Client: Here is the target, an unannotated protein from an Actinomycetes bacterium, possibly a single domain: MPEPAPAPLAPSDPHRLGQAVGQLGMFSKRAGRICFGIVGALLDGDEVVDVLVQGRFGGEDGVAVATDRRVLFVNDREWKPDVQSLPYVHGLVVKGWQNDRTASLIFEFEGRTTTIEQIGDRELAQRVAALVRTRVA

And here is the starting 63-residue minibinder: QNDFPGIIVTPQRLANFVSIFRGLRAAAGGEGDEDSEEMRRFRRKRRWLRRVMADTRRRAAAA

Here is the predicted structure of the unmutated complex.
């Protein structure tokens, strides 16, 4: 019985999205796969993903993607994806919560909130929060 | 009614959606997998993006 090496990810890895997805736990990789595709359709041609998290956004499976210019939110809502874009600007505030299983991130700007919950990859949620705080300072 | 205000879907962006989804599914060992639920959702999203693309073209032509 042959033991072939695992197939590599796509060679070009557009936007470095595959690398960022590779850091997610197995459940999050599967739950977010549609959303990762939608993200790829929405990123600018030269936009680069630094880190992303998978969770619940707008009551559906979704992602928050911290890029070189913004945090992009999408979900896989059946009739229409929900999409929010939060550029790194002064006045954007991120707050975090976690318990022993999951994390949540709450983003606030000009009295509006955008939340992603039930994030299984808690260390990645901490990285998103830290990155956003650095870039909006 | 405009279902996707401010969202522009070009043929390249639709191709990116397909390429990224299939690449990540293949990397997870899912190529050839007949798990119809994920593929049904994928095909439905692709169909929706094609409709948004058609709407984008109609709105650009009408402006």
């Amino acid at each position: 019985m042959p033991e072939p090496a695992p197939a590599p990810l796509a060679p070009s890895d557009p936007h470095r999205l595959g690398q960022a997805v590779g850091q997610l736990g197995m459940f999050s990789k599967r739950a977010g796969r549609i959303c990762f595709g939608i993200v790829g359709a929405l990123l600018d041609g030269d936009e680069v993903v630094d880190v992303l998290v998978q969770g619940r956004f707008g009551g559906e499976d979704g992602v928050a993607v911290a890029t070189d210019r913004r945090v992009l939110f999408v979900n896989d809502r059946e009739w229409k994806p929900d999409v929010q874009s939060l550029p790194y600007v002064h006045g954007l505030v991120v707050k975090g919560w976690q318990n022993d299983r999951t994390a949540s991130l709450i983003f606030e700007f000009e009295g509006r909130t955008t939340t992603i919950e039930q994030i299984g990859d808690r260390e990645l949620a901490q990285r998103v929060a830290a990155l956003v705080r650095t870039r909006v300072a | 009614q405009n279902d996707f205000p401010g969202i522009i879907v070009t043929p390249q962006r639709l191709a990116n959606f397909v390429s990224i989804f299939r690449g990540l599914r293949a990397a997870a060992g899912g190529e050839g997998d007949e798990d119809s639920e994920e593929m049904r959702r994928f095909r439905r999203k692709r169909r929706w993006l094609r409709r948004v693309m058609a709407d984008t073209r109609r709105r650009a032509a009408a402006a």

Where do they meet?

Consultant: The binder's first helix lays F17, I20, F21 and L24 against a target helix around R33, I34, F36, G37 and I38. Its second helix brings R41, R44, K45 and W48 to the target loop running from D76 to P81. Every structure and outcome here is a prediction from interface modelling, not a measurement.

Client: What happens with R13F, F17L and L24R?

Consultant: Computed binding goes down sharply. Originally, binder R13 pairs with target D44, F17 covers target G37 and I38, and L24 touches target V21, R33 and F36. An arginine beside target R33 may be repelled, but the mutant has no reliable placement to confirm that.

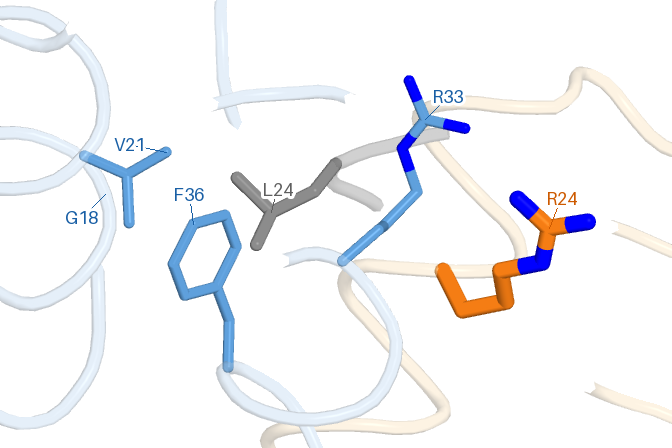
L24R is overlaid on the earlier pose, with the old side chain gray, the new one orange, and target V21, R33 and F36 blue. Here and below, any dashes link polar atoms that lie close in one sampled model; the description keeps to bonds found in a majority of the models.

Client: And D3S, I20V and K45Q?

Consultant: That mutant comes out far behind in the prediction. Binder K45 normally hydrogen-bonds to the backbone of target D76, R77 and E78. Neutral glutamine may suit this acidic loop less well, though the new contacts are uncertain and the other mutations could contribute.

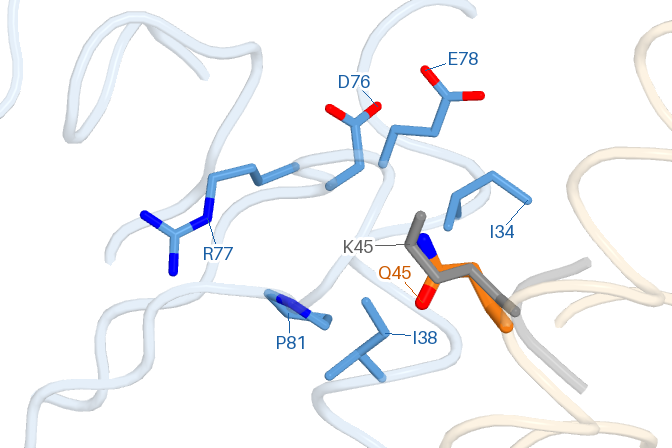
K45Q is shown with target D76, R77, E78 and P81.

Client: What about F17T with R41E?

Consultant: The modelled interface deteriorates badly, leaving no trustworthy arrangement. Threonine offers less nonpolar surface to target G37 and I38, while glutamate puts negative charge where binder R41 pairs with target D76 and E78. Either could be costly.

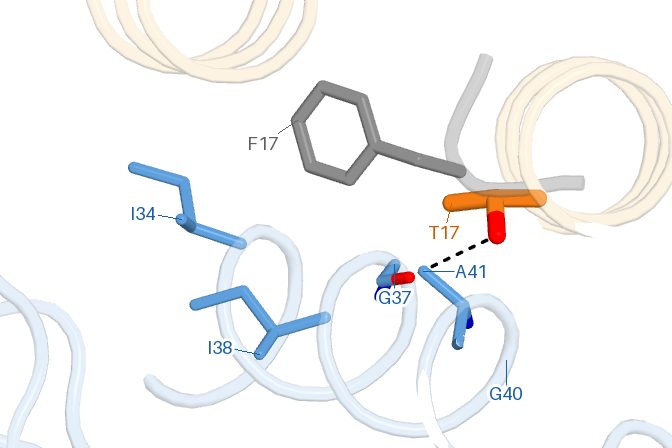
F17T appears beside target G37 and I38.

Client: How does F21Q do alone?

Consultant: It is expected to reduce affinity greatly. The binder's ring rests against target R33 and I34. The glutamine mutant cannot be placed with confidence, which suggests that this broad nonpolar contact matters.

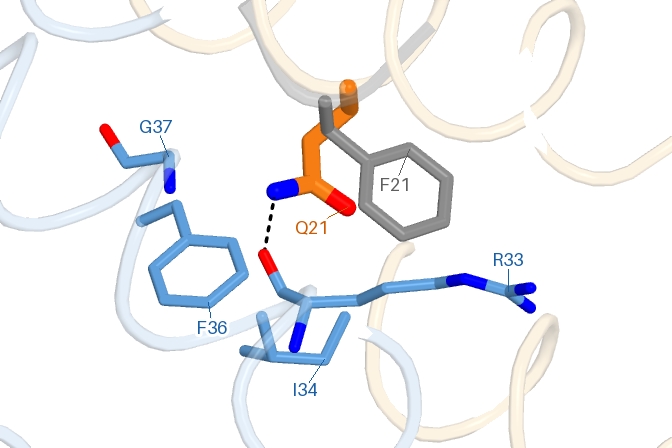
F21Q is drawn with target R33 and I34.

Client: What do R25Y, E38W and W48L do?

Consultant: Computed binding falls steeply. Binder E38 can no longer form its salt bridge with target R33, and the ring covering target K80 and P81 is gone. Without a dependable model of the complex, the cause stays open.

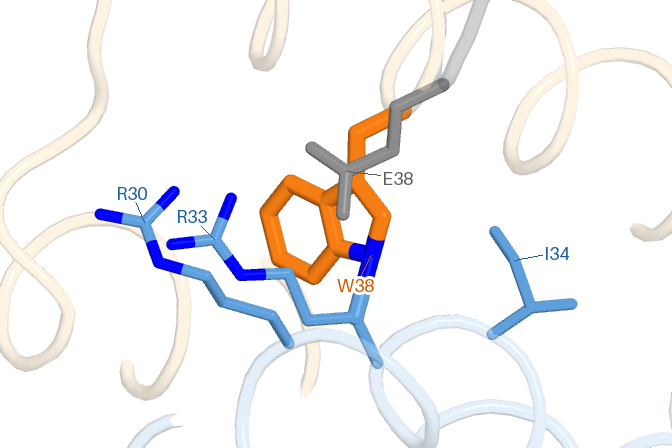
E38W is shown near target R30, R33 and I34.

Client: And R13K, L24H and R41Q?

Consultant: This mutant comes out behind in the prediction, with its position unresolved. Glutamine cannot keep binder R41's salt bridges to target D76 and E78, and histidine brings polarity beside target F36. No single mutation can be blamed.

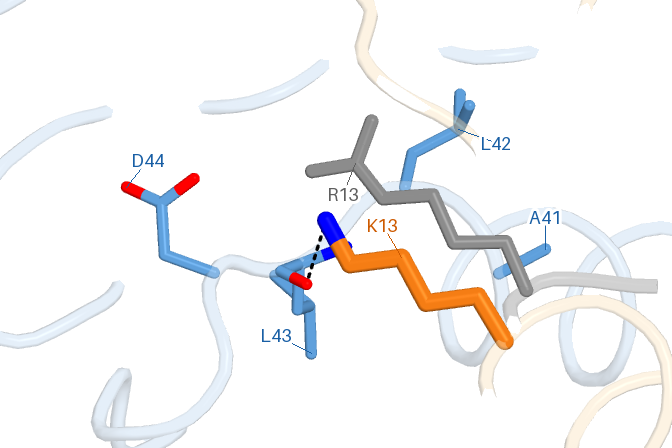
R13K appears with target A41, L42, L43 and D44.

Client: How about R25D, A28D and E38Y?

Consultant: The modelled interface deteriorates severely. All three positions lie near target R33. Adding acids there looks complementary, but tyrosine removes an existing salt bridge, and no credible pose shows the aspartates replacing it.

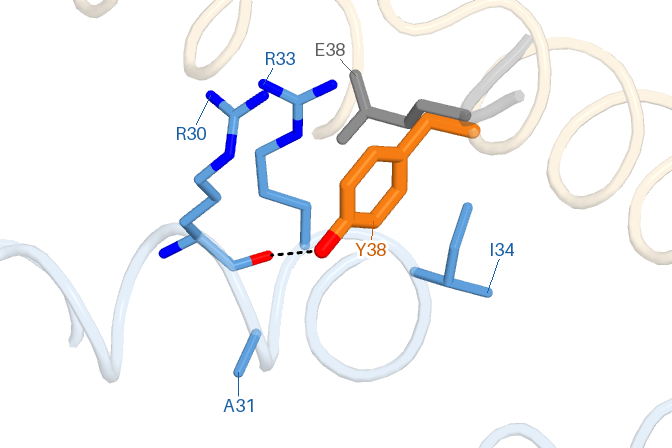
E38Y is drawn beside target R30, R33 and I34.

Client: What does V9I do?

Consultant: Computed binding goes up, making this the current lead. In the binder's opening loop, valine makes no steady contact, whereas the longer isoleucine grazes target A41 and L42. Binder R13 also gains a hydrogen bond to target L42's backbone, while binder I7 leaves target V83. A small local adjustment may explain the gain.

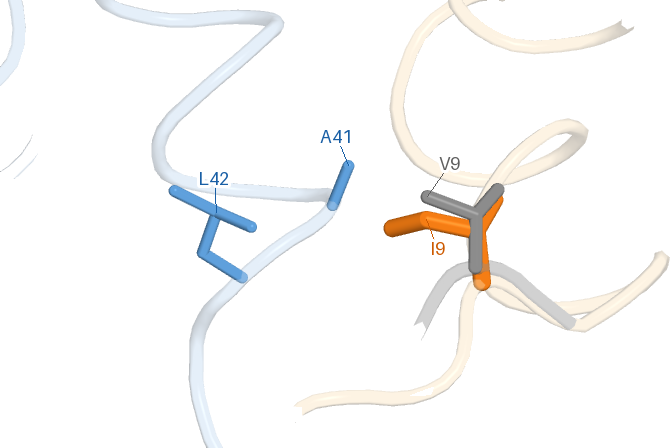
V9I is shown with target A41 and L42.

Client: What if G30E is added?

Consultant: Predicted binding is essentially unchanged, so the mutation is not kept. Unlike glycine, this loop glutamate forms salt bridges with target R30 and R33. Binder E38 loses its packing against target R33, however, perhaps offsetting them.

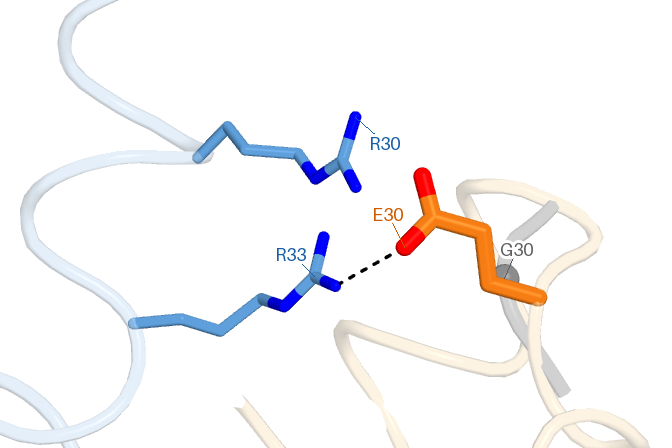
G30E appears near target R30 and R33.

Client: And E38P with F42M?

Consultant: The pair is expected to reduce affinity substantially. Binder E38 pairs with target R33, and F42 brushes target I34. Proline removes the charge and may distort the second helix, although the mutant's placement is too uncertain to tell.

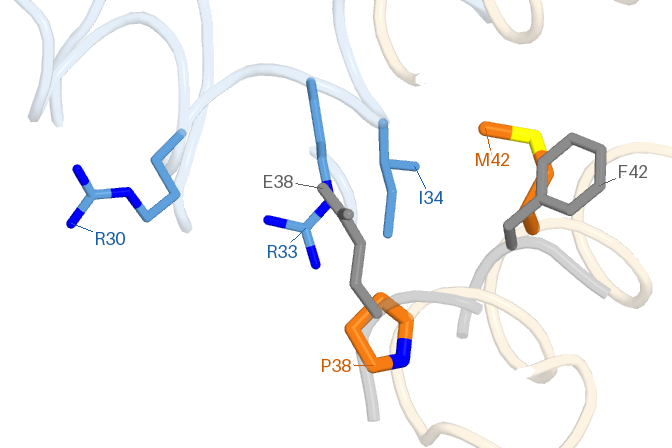
E38P and F42M are drawn with target R30, R33 and I34.

Client: What about R13K and G30E together?

Consultant: The modelled interface improves, and both join V9I in the current lead. Lysine keeps arginine's contacts with target A41's surface and L43's backbone but drops its other backbone bonds. Binder E30 again pairs with target R30 and R33. Since G30E alone changes little, lysine seems to help, by itself or in combination; the contacts do not show why.

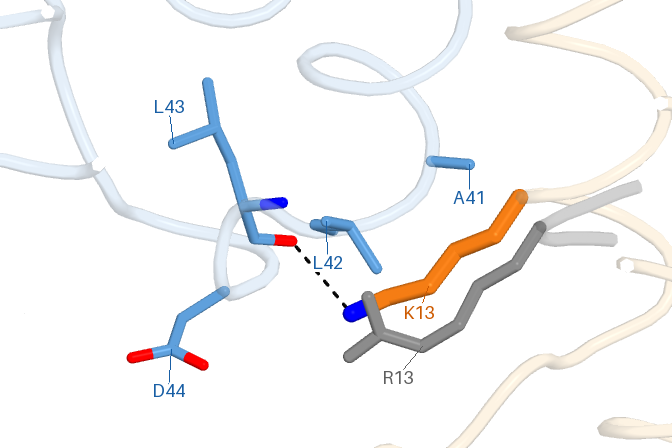
R13K is shown beside target A41, L42, L43 and D44.

Client: How do F4W, F21W and L24H fare?

Consultant: They come out behind in the prediction. Binder position 4 moves from grazing target K80 to covering target L42, P81 and V83, and W21 retains target R33 and I34. Histidine may fit poorly against nonpolar target V21 and F36, consistent with the earlier L24H mutant, but neither isolates it.

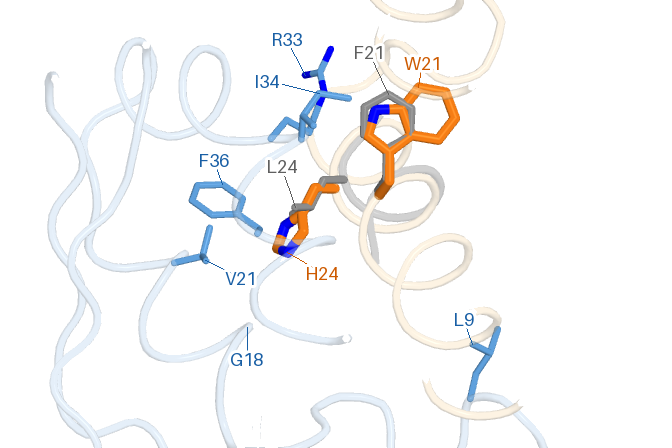
L24H and F21W appear with target V21, R33, I34 and F36.

Client: And I20V with R50Q?

Consultant: Computed binding holds about level, and the current lead stays. Valine preserves isoleucine's contacts with target F36 and G37 and also meets target L17. Binder position 50 makes no lasting contact either way.

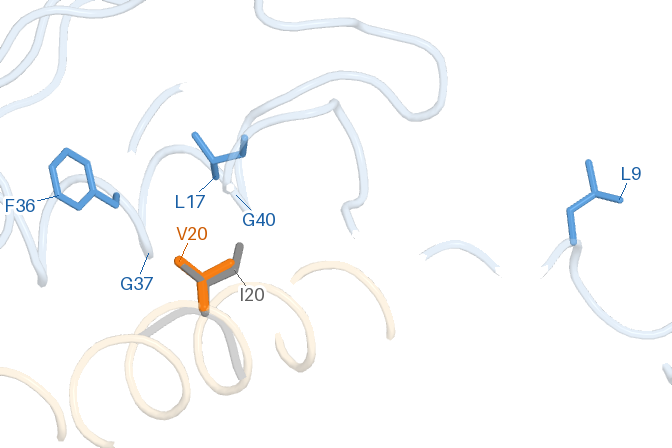
I20V is drawn with target L17, F36 and G37.

Client: What does R41T do?

Consultant: It roughly ties in the prediction and is not carried forward. Threonine still touches target I34 but gives up the salt bridges to target D76 and E78. Those bridges therefore look dispensable here, so their loss alone may not explain the mutants containing R41E or R41Q.

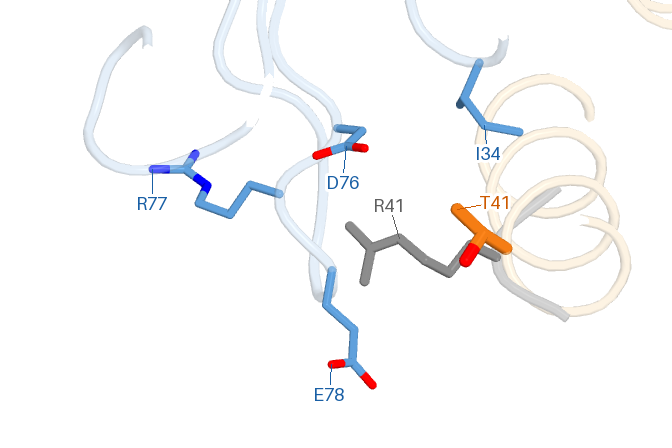
R41T is shown near target I34, D76 and E78.

Client: What about F17M, K45I and L49A?

Consultant: Together they are expected to enhance affinity, and all enter the current lead. Methionine keeps target G37 and I38 and reaches target A41, which binder position 49 releases. Isoleucine sacrifices lysine's backbone hydrogen bonds but stays against target I38, D76 and P81. Binder N16 gains a hydrogen bond to target G40's backbone. Better nonpolar fit is plausible, but the credit belongs to the set.

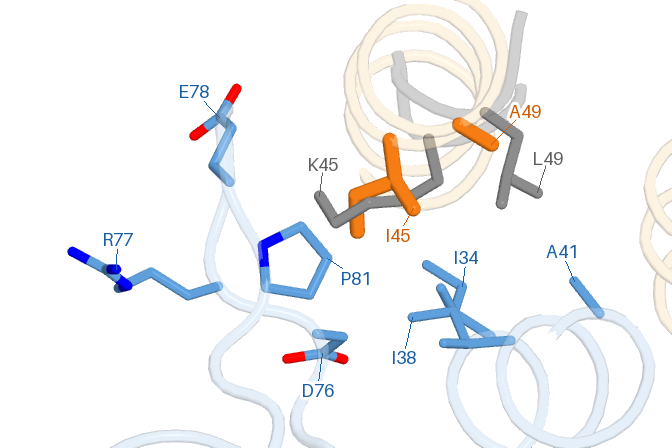
K45I and L49A appear with target I38, A41, D76 and P81.

Client: And M17A with A28I?

Consultant: Computed binding drops a long way. Alanine no longer reaches target I38, and binder N16's hydrogen bond disappears. Binder I28 gains packing on target R30 and R33, so either that fails to compensate or it is itself unfavorable.

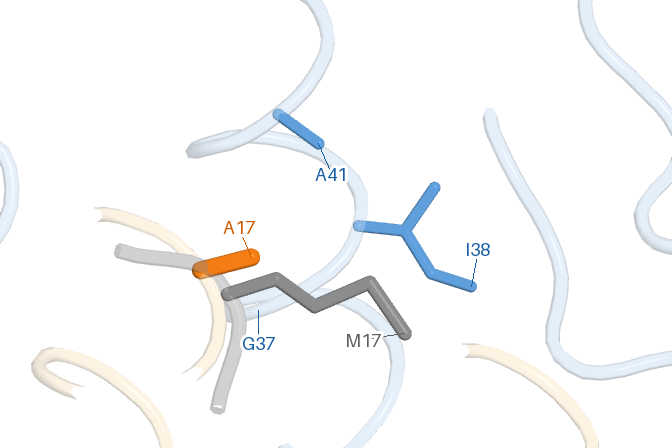
M17A is drawn beside target G37, I38 and A41.

Client: How about F21L, F42Y and I45M?

Consultant: The modelled interface deteriorates greatly. Leucine only skims target R33 and I34, where phenylalanine sits firmly. Binder Y42 keeps target I34, and M45 extends to target I34 and E78. Given F21Q, the missing ring is the likeliest cause, though it is not isolated here.

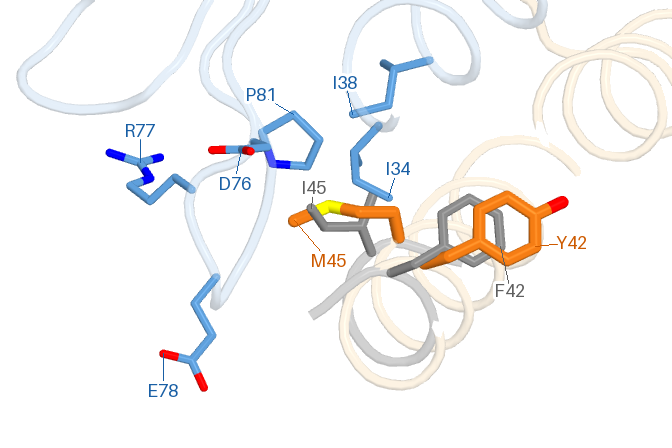
I45M and F42Y are shown with target I34, I38, E78 and P81.

Client: What does R25D do by itself?

Consultant: It comes out far behind in the prediction. Binder R25 sits near the like-charged target R33, yet aspartate hardly reaches that residue, and binder E30 loses its salt bridges to target R30 and R33. The reversal may disturb the neighboring charge network.

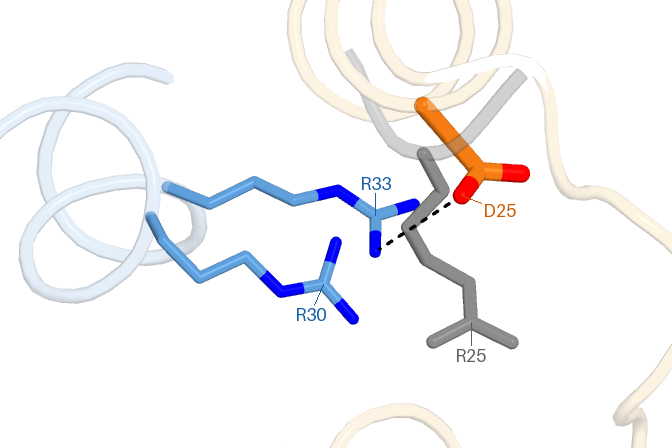
R25D appears beside target R30 and R33.

Client: Which design is best overall?

Consultant: The one carrying V9I, R13K, F17M, G30E, K45I and L49A. Its modelled interface is confident, and its predicted binding is far better than the start's: QNDFPGIIITPQKLANMVSIFRGLRAAAGEEGDEDSEEMRRFRRIRRWARRVMADTRRRAAAA

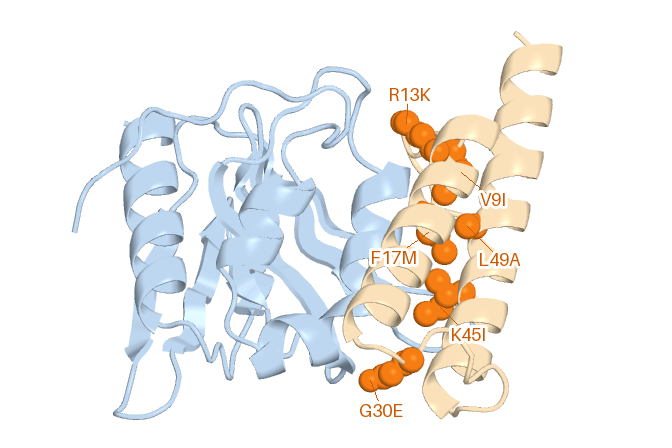
The whole complex shows the target in pale blue and the binder in pale orange, with mutated side chains as orange spheres.

Client: So what does this target want from a binder?

Consultant: The predictions favor nonpolar cover for the target helix from R33 to A41. On the binder, that means phenylalanine at 21, the best-supported requirement, with methionine at 17, isoleucine or valine at 20, and leucine at 24. Binder I9 and K13 suit the edge near target L42 and L43. Against the target loop around P81, the predictions favor binder W48 and I45, the latter in company with M17 and A49.

The favored design also faces target R30 and R33 with binder E30 and E38 while keeping R25, whereas binder position 41 tolerates threonine. The predictions argue against glutamine at binder position 21 and aspartate at 25. Less certainly, because these come in combinations, they discourage small residues at 17, leucine at 21, polar residues at 24, and proline or aromatics at 38.